Engineer: The target is a bacterial four helix bundle protein, and the site is a loop and the helical surface beside it. The binder is an antibody Fv, numbered sequentially along each chain.

Target: MKEKAFDLESRLITFAVRIIRTAEALPRTPTGNHIRNQLLRCGTSPAPNYAEAQSAESRADFSHKLKIVLKELRETRVWLLMIQQTGLIKPVNSLDALVHETNELTAIFVASLKTTTKGRT

Starting design: VH: DVQLVESGGGLVQPGGSRKLSCAASGFTFSKSKMHWVRQAPEMGLEWVAYISPGGTTKYYGDTVKGRFTISRDNPKNTLFLQMTSLRSEDTAMYYCARERTRGDIDTQPLDYWGQGTSVTVSS VL: NIMLTQSPSSLAVSAGERVTMSCKSTQSLKGSIDDKYYLAWYQQKPGQSPKLLIYWASNRYSGVPDRFTGSGSGTDFTLTINSVQPEDLAVYYCHQSYDLHTFGGGTKLEIK

Here is the predicted structure of the unmutated complex.
């Protein structure tokens, strides 16, 4: 198992912790509850899906897990932007680094999928 | 060492335009939240603008909204403030400031400030 | 809009004296995520840029002498200098970052 894969899994766990903290800070209203549930689902799933991909028994299974990770990261970004634009979390710019990290992680998985679909690893 | 160096100030006529620059070094500029803050002569501090690390989120103070545009060039480690429709009340020292970061958690204080560049709007 | 009111606007004290200055906000500065108060204090010496002293109401920034203490919660905040030194001659500003950004009007400290 490569040291790089452990570093990325740890990074995704840290990301998930930041998502959990953000979700818990949302107001206890119907709107806040809806967004909390959606953000928790999509923002915490990249870590376990990537961890499962490290144990994939085929290239197709590995690629499928990475596509799930990518889908969830793209959705997470949109939920975070909705939270910012509605002012549900203050200070509003406190989420800017989390949005930025979401974009960086997305780019990593785009690149990983390109490598996986083009050749052997 | 962290450094922030502002430039582009000077004398400008009312209604005119001016673009300020801030050269950053000694930290990862592309991961930092950046601000402009101004101080009129013998007056207090006034926050002007904010830009996110990726440049996609921007906020402005009410007195400059619609007239000023903050931007950044991350490959060149440079922050900008485009000012238009300048008024006499825009006369101030303009500071570039970095928002503190620590680990993976954002903070809100402005922990490094440049020396400032002076803008005078006078007819 | 959040307004910050600093008092007094100026004061003069002798070296070694204890100084207290106030910053009051029109609304609570308690953050949603971490329950911190998004209030900072800056020192601006004559002819210089501002320097960060205190963040999150009570946390001393690295390198700031122990004589500087921030306190308060909700809407009421205080900066205390326990034993004023000659080099503390400055204007002190509070700053909120809870909803965009606002600075107080400043408190000018002079040393007799």
């Amino acid at each position: 198992m490569k040291e790089k894969a452990f570093d990325l899994e740890s990074r995704l766990i840290t990301f998930a912790v930041r998502i959990i903290r953000t979700a818990e800070a949302l107001p206890r209203t119907p709107t806040g509850n809806h967004i909390r549930n959606q953000l928790l689902r999509c923002g915490t799933s990249p870590a376990p899906n990537y961890a499962e991909a490290q144990s994939a028994e085929s290239r197709a299974d590995f690629s499928h897990k990475l596509k799930i990770v990518l889908k969830e990261l793209r959705e997470t970004r949109v939920w975070l932007l909705m939270i910012q634009q509605t002012g549900l979390i203050k200070p509003v710019n406190s989420l800017d680094a989390l949005v930025h990290e979401t974009n960086e992680l997305t780019a990593i998985f785009v690149a990983s999928l390109k490598t996986t679909t083009k050749g052997r690893t | 060492d962290v450094q922030l160096v502002e430039s582009g100030g000077g004398l400008v006529q009312p209604g005119g335009s001016r673009k300020l620059s801030c050269a950053a070094s000694g930290f990862t500029f592309s991961k930092s939240k950046m601000h402009w803050v101004r101080q009129a002569p013998e007056m207090g501090l006034e926050w002007v603008a904010y830009i996110s690390p990726g440049g996609t989120t921007k906020y402005y103070g009410d007195t400059v909204k619609g007239r000023f545009t903050i931007s950044r060039d991350n490959p060149k480690n440079t922050l900008f403030l485009q000012m238009t429709s300048l008024r006499s009340e825009d006369t101030a020292m303009y500071y570039c400031a970095r928002e503190r970061t620590r680990g993976d958690i954002d903070t809100q204080p402005l922990d490094y400030w440049g020396q400032g560049t002076s803008v005078t709007v006078s007819s | 809009n959040i307004m910050l009111t600093q008092s007094p606007s100026s004061l003069a004290v002798s070296a070694g004296e204890r100084v207290t200055m106030s910053c009051k906000s029109t609304q609570s500065l308690k953050g949603s995520i971490d329950d911190k108060y998004y209030l900072a204090w800056y020192q601006q010496k004559p002819g210089q840029s501002p320097k960060l002293l205190i963040y999150w109401a009570s946390n001393r920034y690295s390198g700031v002498p122990d004589r500087f203490t921030g306190s308060g919660s909700g809407t009421d905040f205080t900066l205390t200098i326990n034993s004023v030194q000659p080099e503390d001659l400055a204007v002190y500003y509070c700053h909120q970052s809870y909803d965009l950004h606002t600075f107080g009007g400043g408190t000018k400290l002079e040393i007799k």

How do the two meet?

Analyst: All structures and outcomes here are computed predictions, not measurements. At the start, the light chain covers target Ile89, Lys90 and Pro91 in the loop and reaches Ala25. The heavy chain meets target Val92, Asn93, Asp96 and Arg18. Each step is compared with the working design, the best so far.

Engineer: What does heavy-chain D106F, in CDR-H3, do?

Analyst: Predicted affinity is lower, so it is dropped. Asp106 has no stable target contact, and the phenylalanine variant cannot be placed reliably, so contacts don't explain the loss. A bulky hydrophobic group may disturb the CDR's shape.

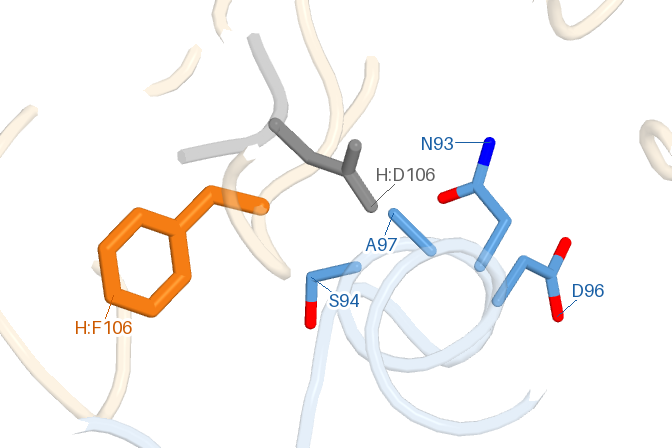
Heavy-chain D106F is overlaid on the earlier pose near target Asn93 and Asp96, with the old side chain gray, the new one orange and target residues blue. Here and below, any dashes link polar atoms that lie close in one sampled model; the discussion ignores those that don't recur across predictions.

Engineer: What about heavy-chain E99D and D104A in CDR-H3, with light-chain Y38N in CDR-L1?

Analyst: The combination ranks about the same and is not kept. Shortening Glu99 loses its hydrogen bond to target Asn93, while Ala104 and Asn38 still touch target Arg18 and Pro91, respectively. New contacts elsewhere, with target Arg21, Val92 and Ala97, may compensate.

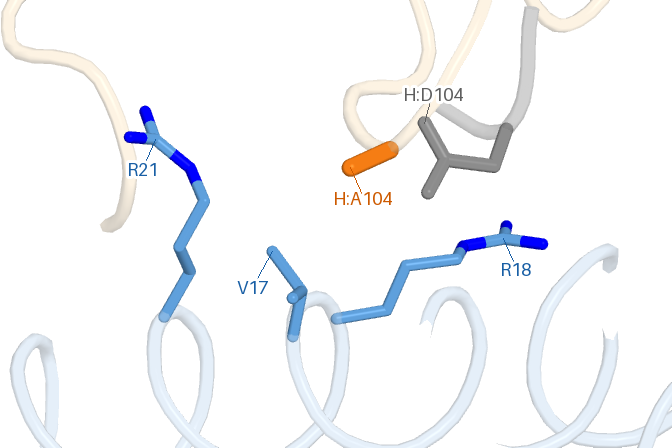
Heavy-chain D104A appears near target Val17, Arg18 and Arg21, with the old binder overlaid on the new pose.

Engineer: And heavy-chain P53L in CDR-H2, with light-chain Y98H and D99E in CDR-L3?

Analyst: Predicted affinity is essentially unchanged, so the starting design stays. Leu53 rests against target His100, which proline only grazes, but heavy-chain Asp104 leaves target Arg18. His98 still lies against target Lys90, and Glu99, being acidic too, preserves the salt bridge to it.

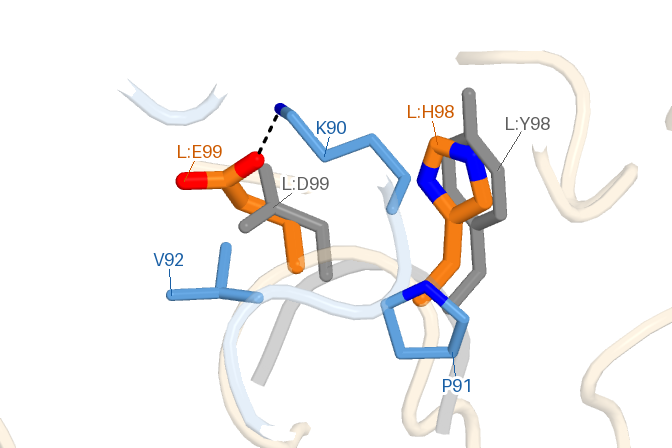
Light-chain Y98H and D99E are shown with target Lys90, Pro91 and Val92.

Engineer: How does light-chain S32N, in CDR-L1, fare?

Analyst: It ranks level with the working design and is set aside. Like serine, asparagine touches target Ile89 and hydrogen-bonds to the Lys90 backbone. Its longer amide also reaches the target Leu88 backbone, and other light-chain residues gain backbone hydrogen bonds, without computed benefit.

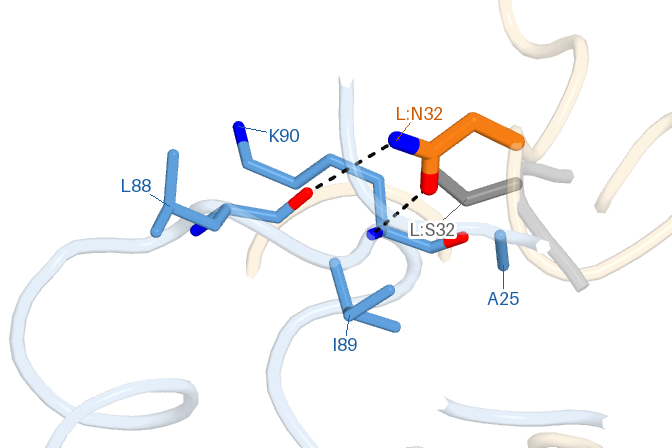
Light-chain S32N is shown with target Leu88, Ile89 and Lys90.

Engineer: What happens with heavy-chain Y59F, in CDR-H2?

Analyst: The modelled interaction holds steady, and tyrosine stays. Without its hydroxyl, the ring keeps target Val92 but loses Asn93, while light-chain Ile33 loses target Ala25. The hydroxyl seems dispensable.

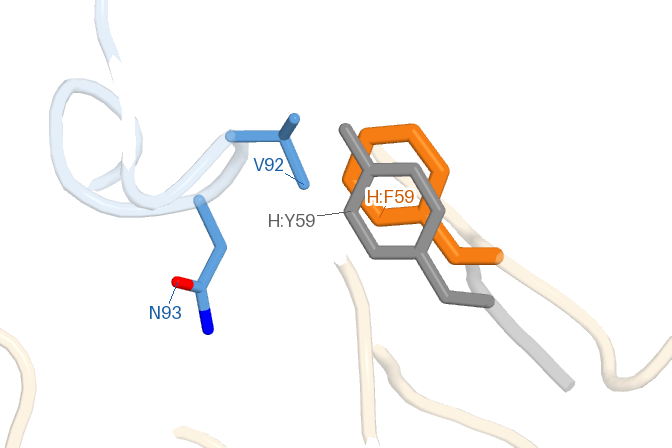
Heavy-chain Y59F is shown with target Val92 and Asn93.

Engineer: And heavy-chain D104W?

Analyst: It is computed to be neutral and is not adopted. Both residues lie against target Arg18, and tryptophan adds a hydrogen bond involving backbone. With alanine also tolerated in a combination, this side chain appears to matter little.

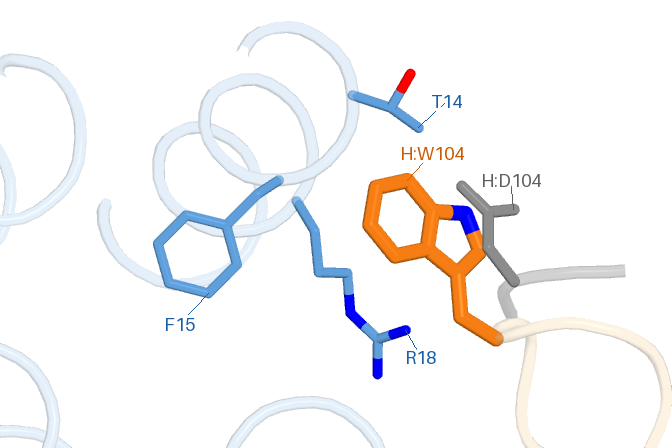
Heavy-chain D104W is shown with target Thr14, Phe15 and Arg18.

Engineer: What does the charge reversal heavy-chain K31E, in CDR-H1, do?

Analyst: Predicted affinity hardly moves, so lysine remains. It only brushes target Glu104, and glutamate makes no lasting contact. The position is probably too peripheral for its charge to count.

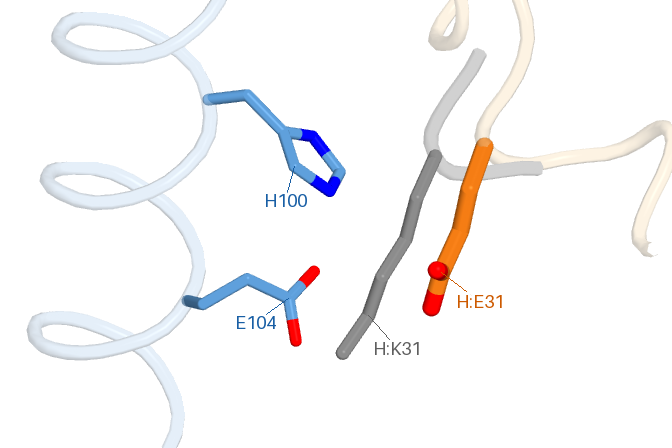
Heavy-chain K31E is shown with target His100 and Glu104.

Engineer: What about heavy-chain D106V with light-chain S32Y and, in CDR-L3, S97E?

Analyst: That step ranks far worse and is discarded. In the working design, Ser32 fits against the target Lys90 backbone, Ser97 grazes target Pro91, and Asp106 has no regular partner. The variant has no dependable pose. Larger residues might crowd the target loop, but no single mutation can be blamed.

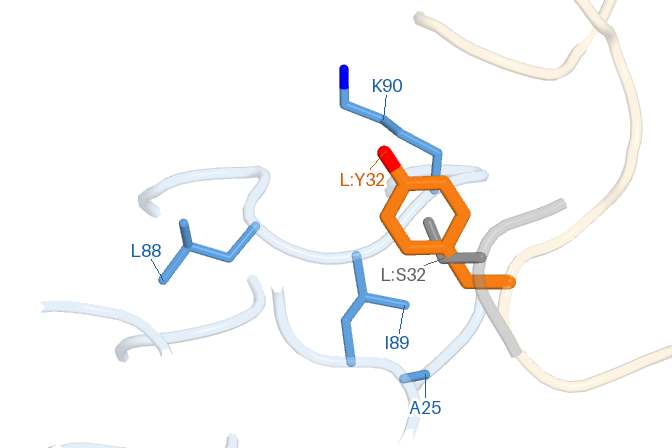
Light-chain S32Y is shown with target Leu88, Ile89 and Lys90.

Engineer: And light-chain S32E, Y38K and Y98E together?

Analyst: They are predicted to weaken binding greatly, so none is kept. The original residues surround target Ile89, Lys90 and Pro91, whereas the variant's placement is uncertain. Trading aromatic rings for charges plausibly removes surfaces that suit proline and the hydrocarbon stem of lysine, though the effects aren't separable.

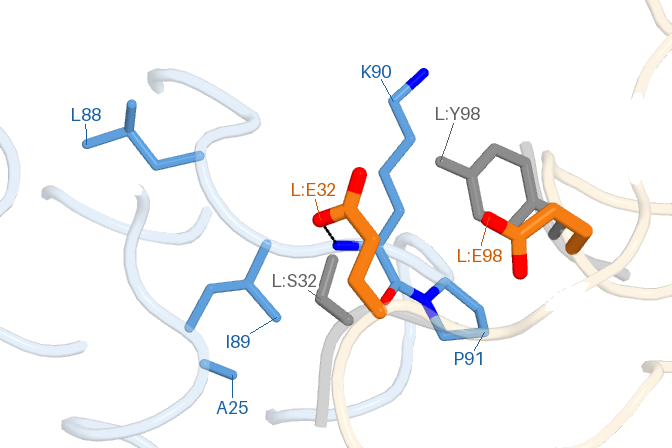
Light-chain S32E and Y98E are shown with target Ile89, Lys90 and Pro91.

Engineer: How does light-chain I33L, in CDR-L1, fare?

Analyst: Predicted affinity is higher, and this becomes the working design. Leucine keeps target Ile89 and exchanges Ala25 for Ser94, while heavy-chain Asp104 loses target Arg18. Leucine is similarly hydrophobic but branches farther from the backbone, which may fit better where the target loop joins the helix.

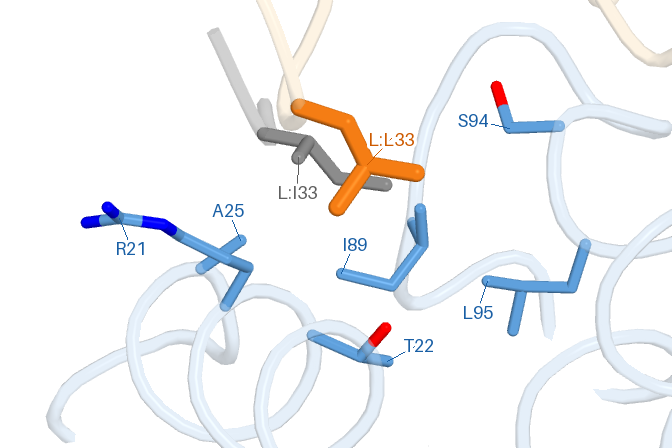
Light-chain I33L is shown with target Ala25, Ile89, Ser94 and Leu95.

Engineer: What happens with heavy-chain G54D, in CDR-H2?

Analyst: The ranking is about the same, so the working design stands. Glycine has no persistent contact, whereas aspartate touches target His100 and hydrogen-bonds to it. That bond may only repay the cost of displacing water.

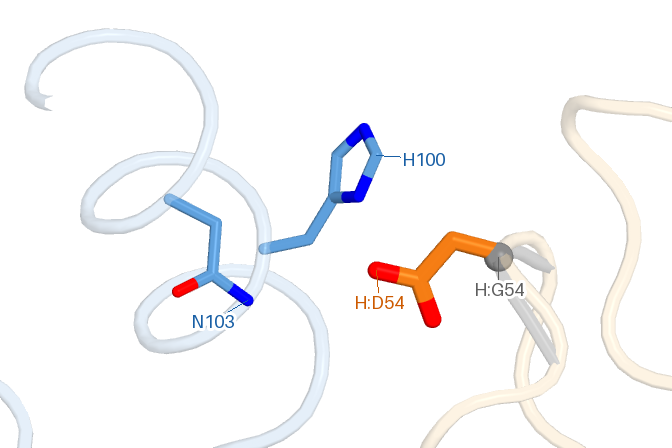
Heavy-chain G54D appears near target His100 and Asn103, with the old binder overlaid on the new pose.

Engineer: And light-chain S32G, S97G and D99G?

Analyst: The modelled interaction gets much weaker, and the set is dropped. Beforehand, Ser32 and Asp99 hold target Lys90, and Ser97 skims target Pro91. Afterwards, no trustworthy pose emerges. Glycine cannot supply Asp99's salt bridge and may loosen both CDRs, and either effect could contribute.

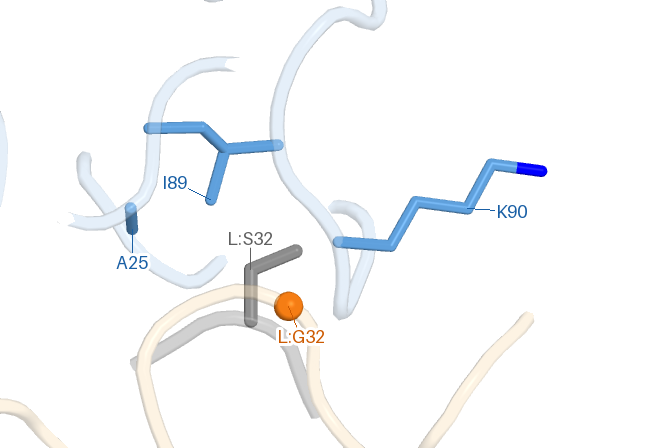
Light-chain S32G is shown with target Ala25, Ile89 and Lys90.

Engineer: What about heavy-chain G54D and, in CDR-H3, P109A, with light-chain S32D?

Analyst: Predicted affinity is much higher, and all three join the working design. Asp32 retains serine's contacts with target Ile89 and Lys90, while heavy-chain positions 54 and 109 have no stable contact before or after. The pose shifts: light-chain Leu33 gains target Leu95, heavy-chain Thr107 leaves target Pro91, and heavy-chain Asp106 approaches the like-charged target Asp96.

These contacts don't fully explain the gain. Asp32 may complement the charge of target Lys90, and removing proline may let CDR-H3 settle differently. G54D alone is neutral, but credit within the combination cannot be assigned.

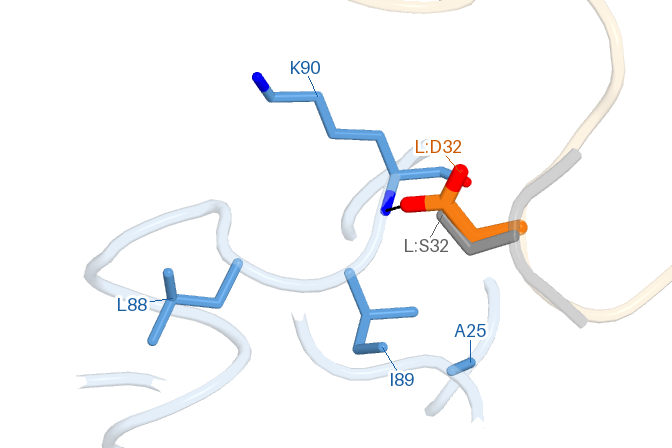
Light-chain S32D is shown with target Leu88, Ile89 and Lys90.

Engineer: What does light-chain G31E, in CDR-L1, do?

Analyst: It is computed to be strongly unfavorable, so glycine stays. Gly31 lightly touches target Lys90 and Pro91, and the variant cannot be positioned with confidence. There may be no room for a side chain, or the CDR may need glycine's backbone freedom.

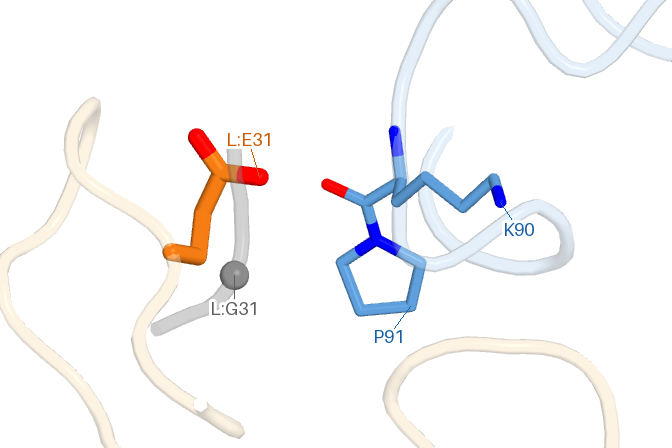
Light-chain G31E is shown with target Lys90 and Pro91.

Engineer: And light-chain L100G, in CDR-L3?

Analyst: It ranks about equal and is not carried forward. Neither residue engages the target consistently, which probably explains the tolerance.

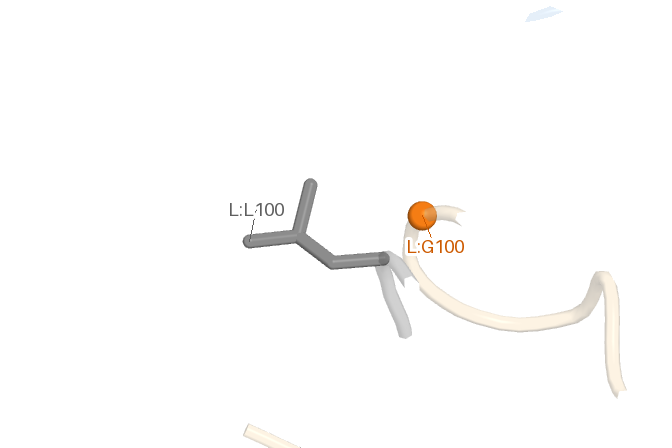
Light-chain L100G is shown with no target residue near enough to draw.

Engineer: How does light-chain Y98F fare?

Analyst: Predicted binding is much the same, and tyrosine is retained. Either ring lies against target Lys90, suggesting that the hydroxyl adds little.

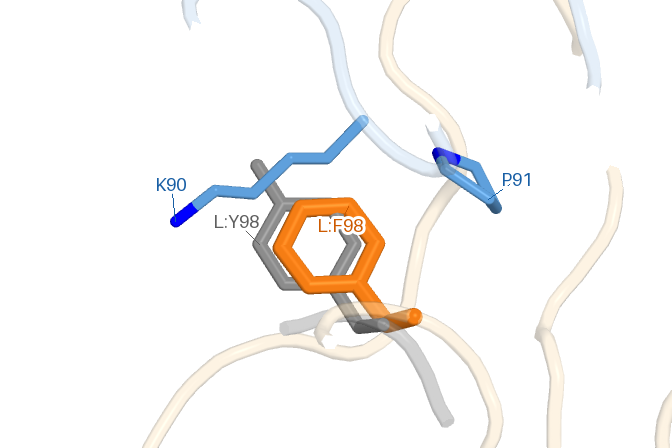
Light-chain Y98F is shown with target Lys90 and Pro91.

Engineer: What about heavy-chain Y50L, in CDR-H2?

Analyst: It is computed to make little difference and is left out. Tyr50 hydrogen-bonds to target Asp96 in the starting design, but in the working design it merely grazes target Asn93. Leucine makes no steady contact, so apparently little is lost.

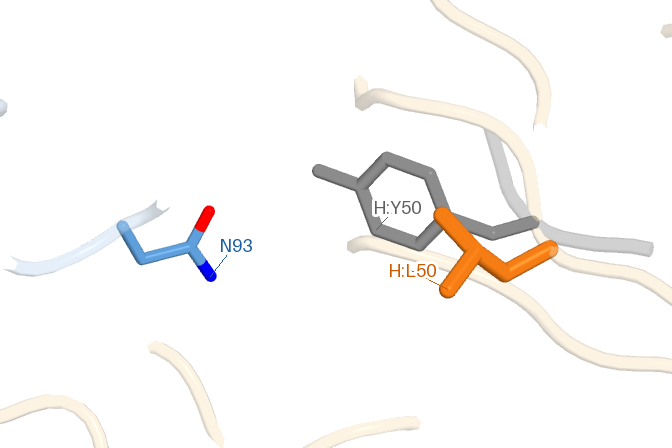
Heavy-chain Y50L is shown with target Asn93.

Engineer: Which design comes out best overall?

Analyst: The one carrying heavy-chain G54D and P109A with light-chain S32D and I33L. It ranks far better than the start, and its interface is predicted with moderate confidence.

Final design: VH: DVQLVESGGGLVQPGGSRKLSCAASGFTFSKSKMHWVRQAPEMGLEWVAYISPDGTTKYYGDTVKGRFTISRDNPKNTLFLQMTSLRSEDTAMYYCARERTRGDIDTQALDYWGQGTSVTVSS VL: NIMLTQSPSSLAVSAGERVTMSCKSTQSLKGDLDDKYYLAWYQQKPGQSPKLLIYWASNRYSGVPDRFTGSGSGTDFTLTINSVQPEDLAVYYCHQSYDLHTFGGGTKLEIK

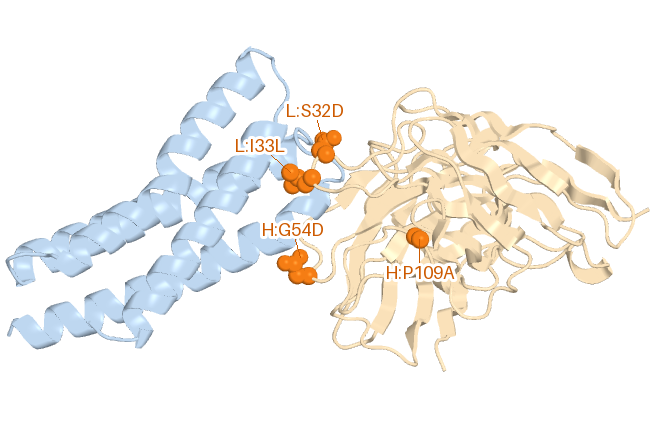
The whole final complex shows the target in pale blue and the binder in pale orange, with side chains that differ from the start as orange spheres.

Engineer: What does this target want from a binder?

Analyst: The predictions favor a light-chain grip on the target loop. That means a compact polar residue at position 32 bonding to the target Lys90 backbone, aspartate in the best design, and leucine at 33 against target Ile89, Ser94 and Leu95. A ring at light-chain 98 and an acid at 99 hold target Lys90, while light-chain Tyr38 covers target Pro91.

In support, heavy-chain Lys33 forms a salt bridge with target Asp96, an aromatic ring at heavy-chain 59 meets target Val92, and heavy-chain Gln108 touches target Pro91. Added contacts at target Arg18 or His100 bring no predicted gain.

The predictions disfavor glutamate at light-chain 31 and phenylalanine at heavy-chain 106. They also disfavor the combinations that surround the target loop with bulkier residues, replace its neighboring rings with charges, or strip its polar partners down to glycine.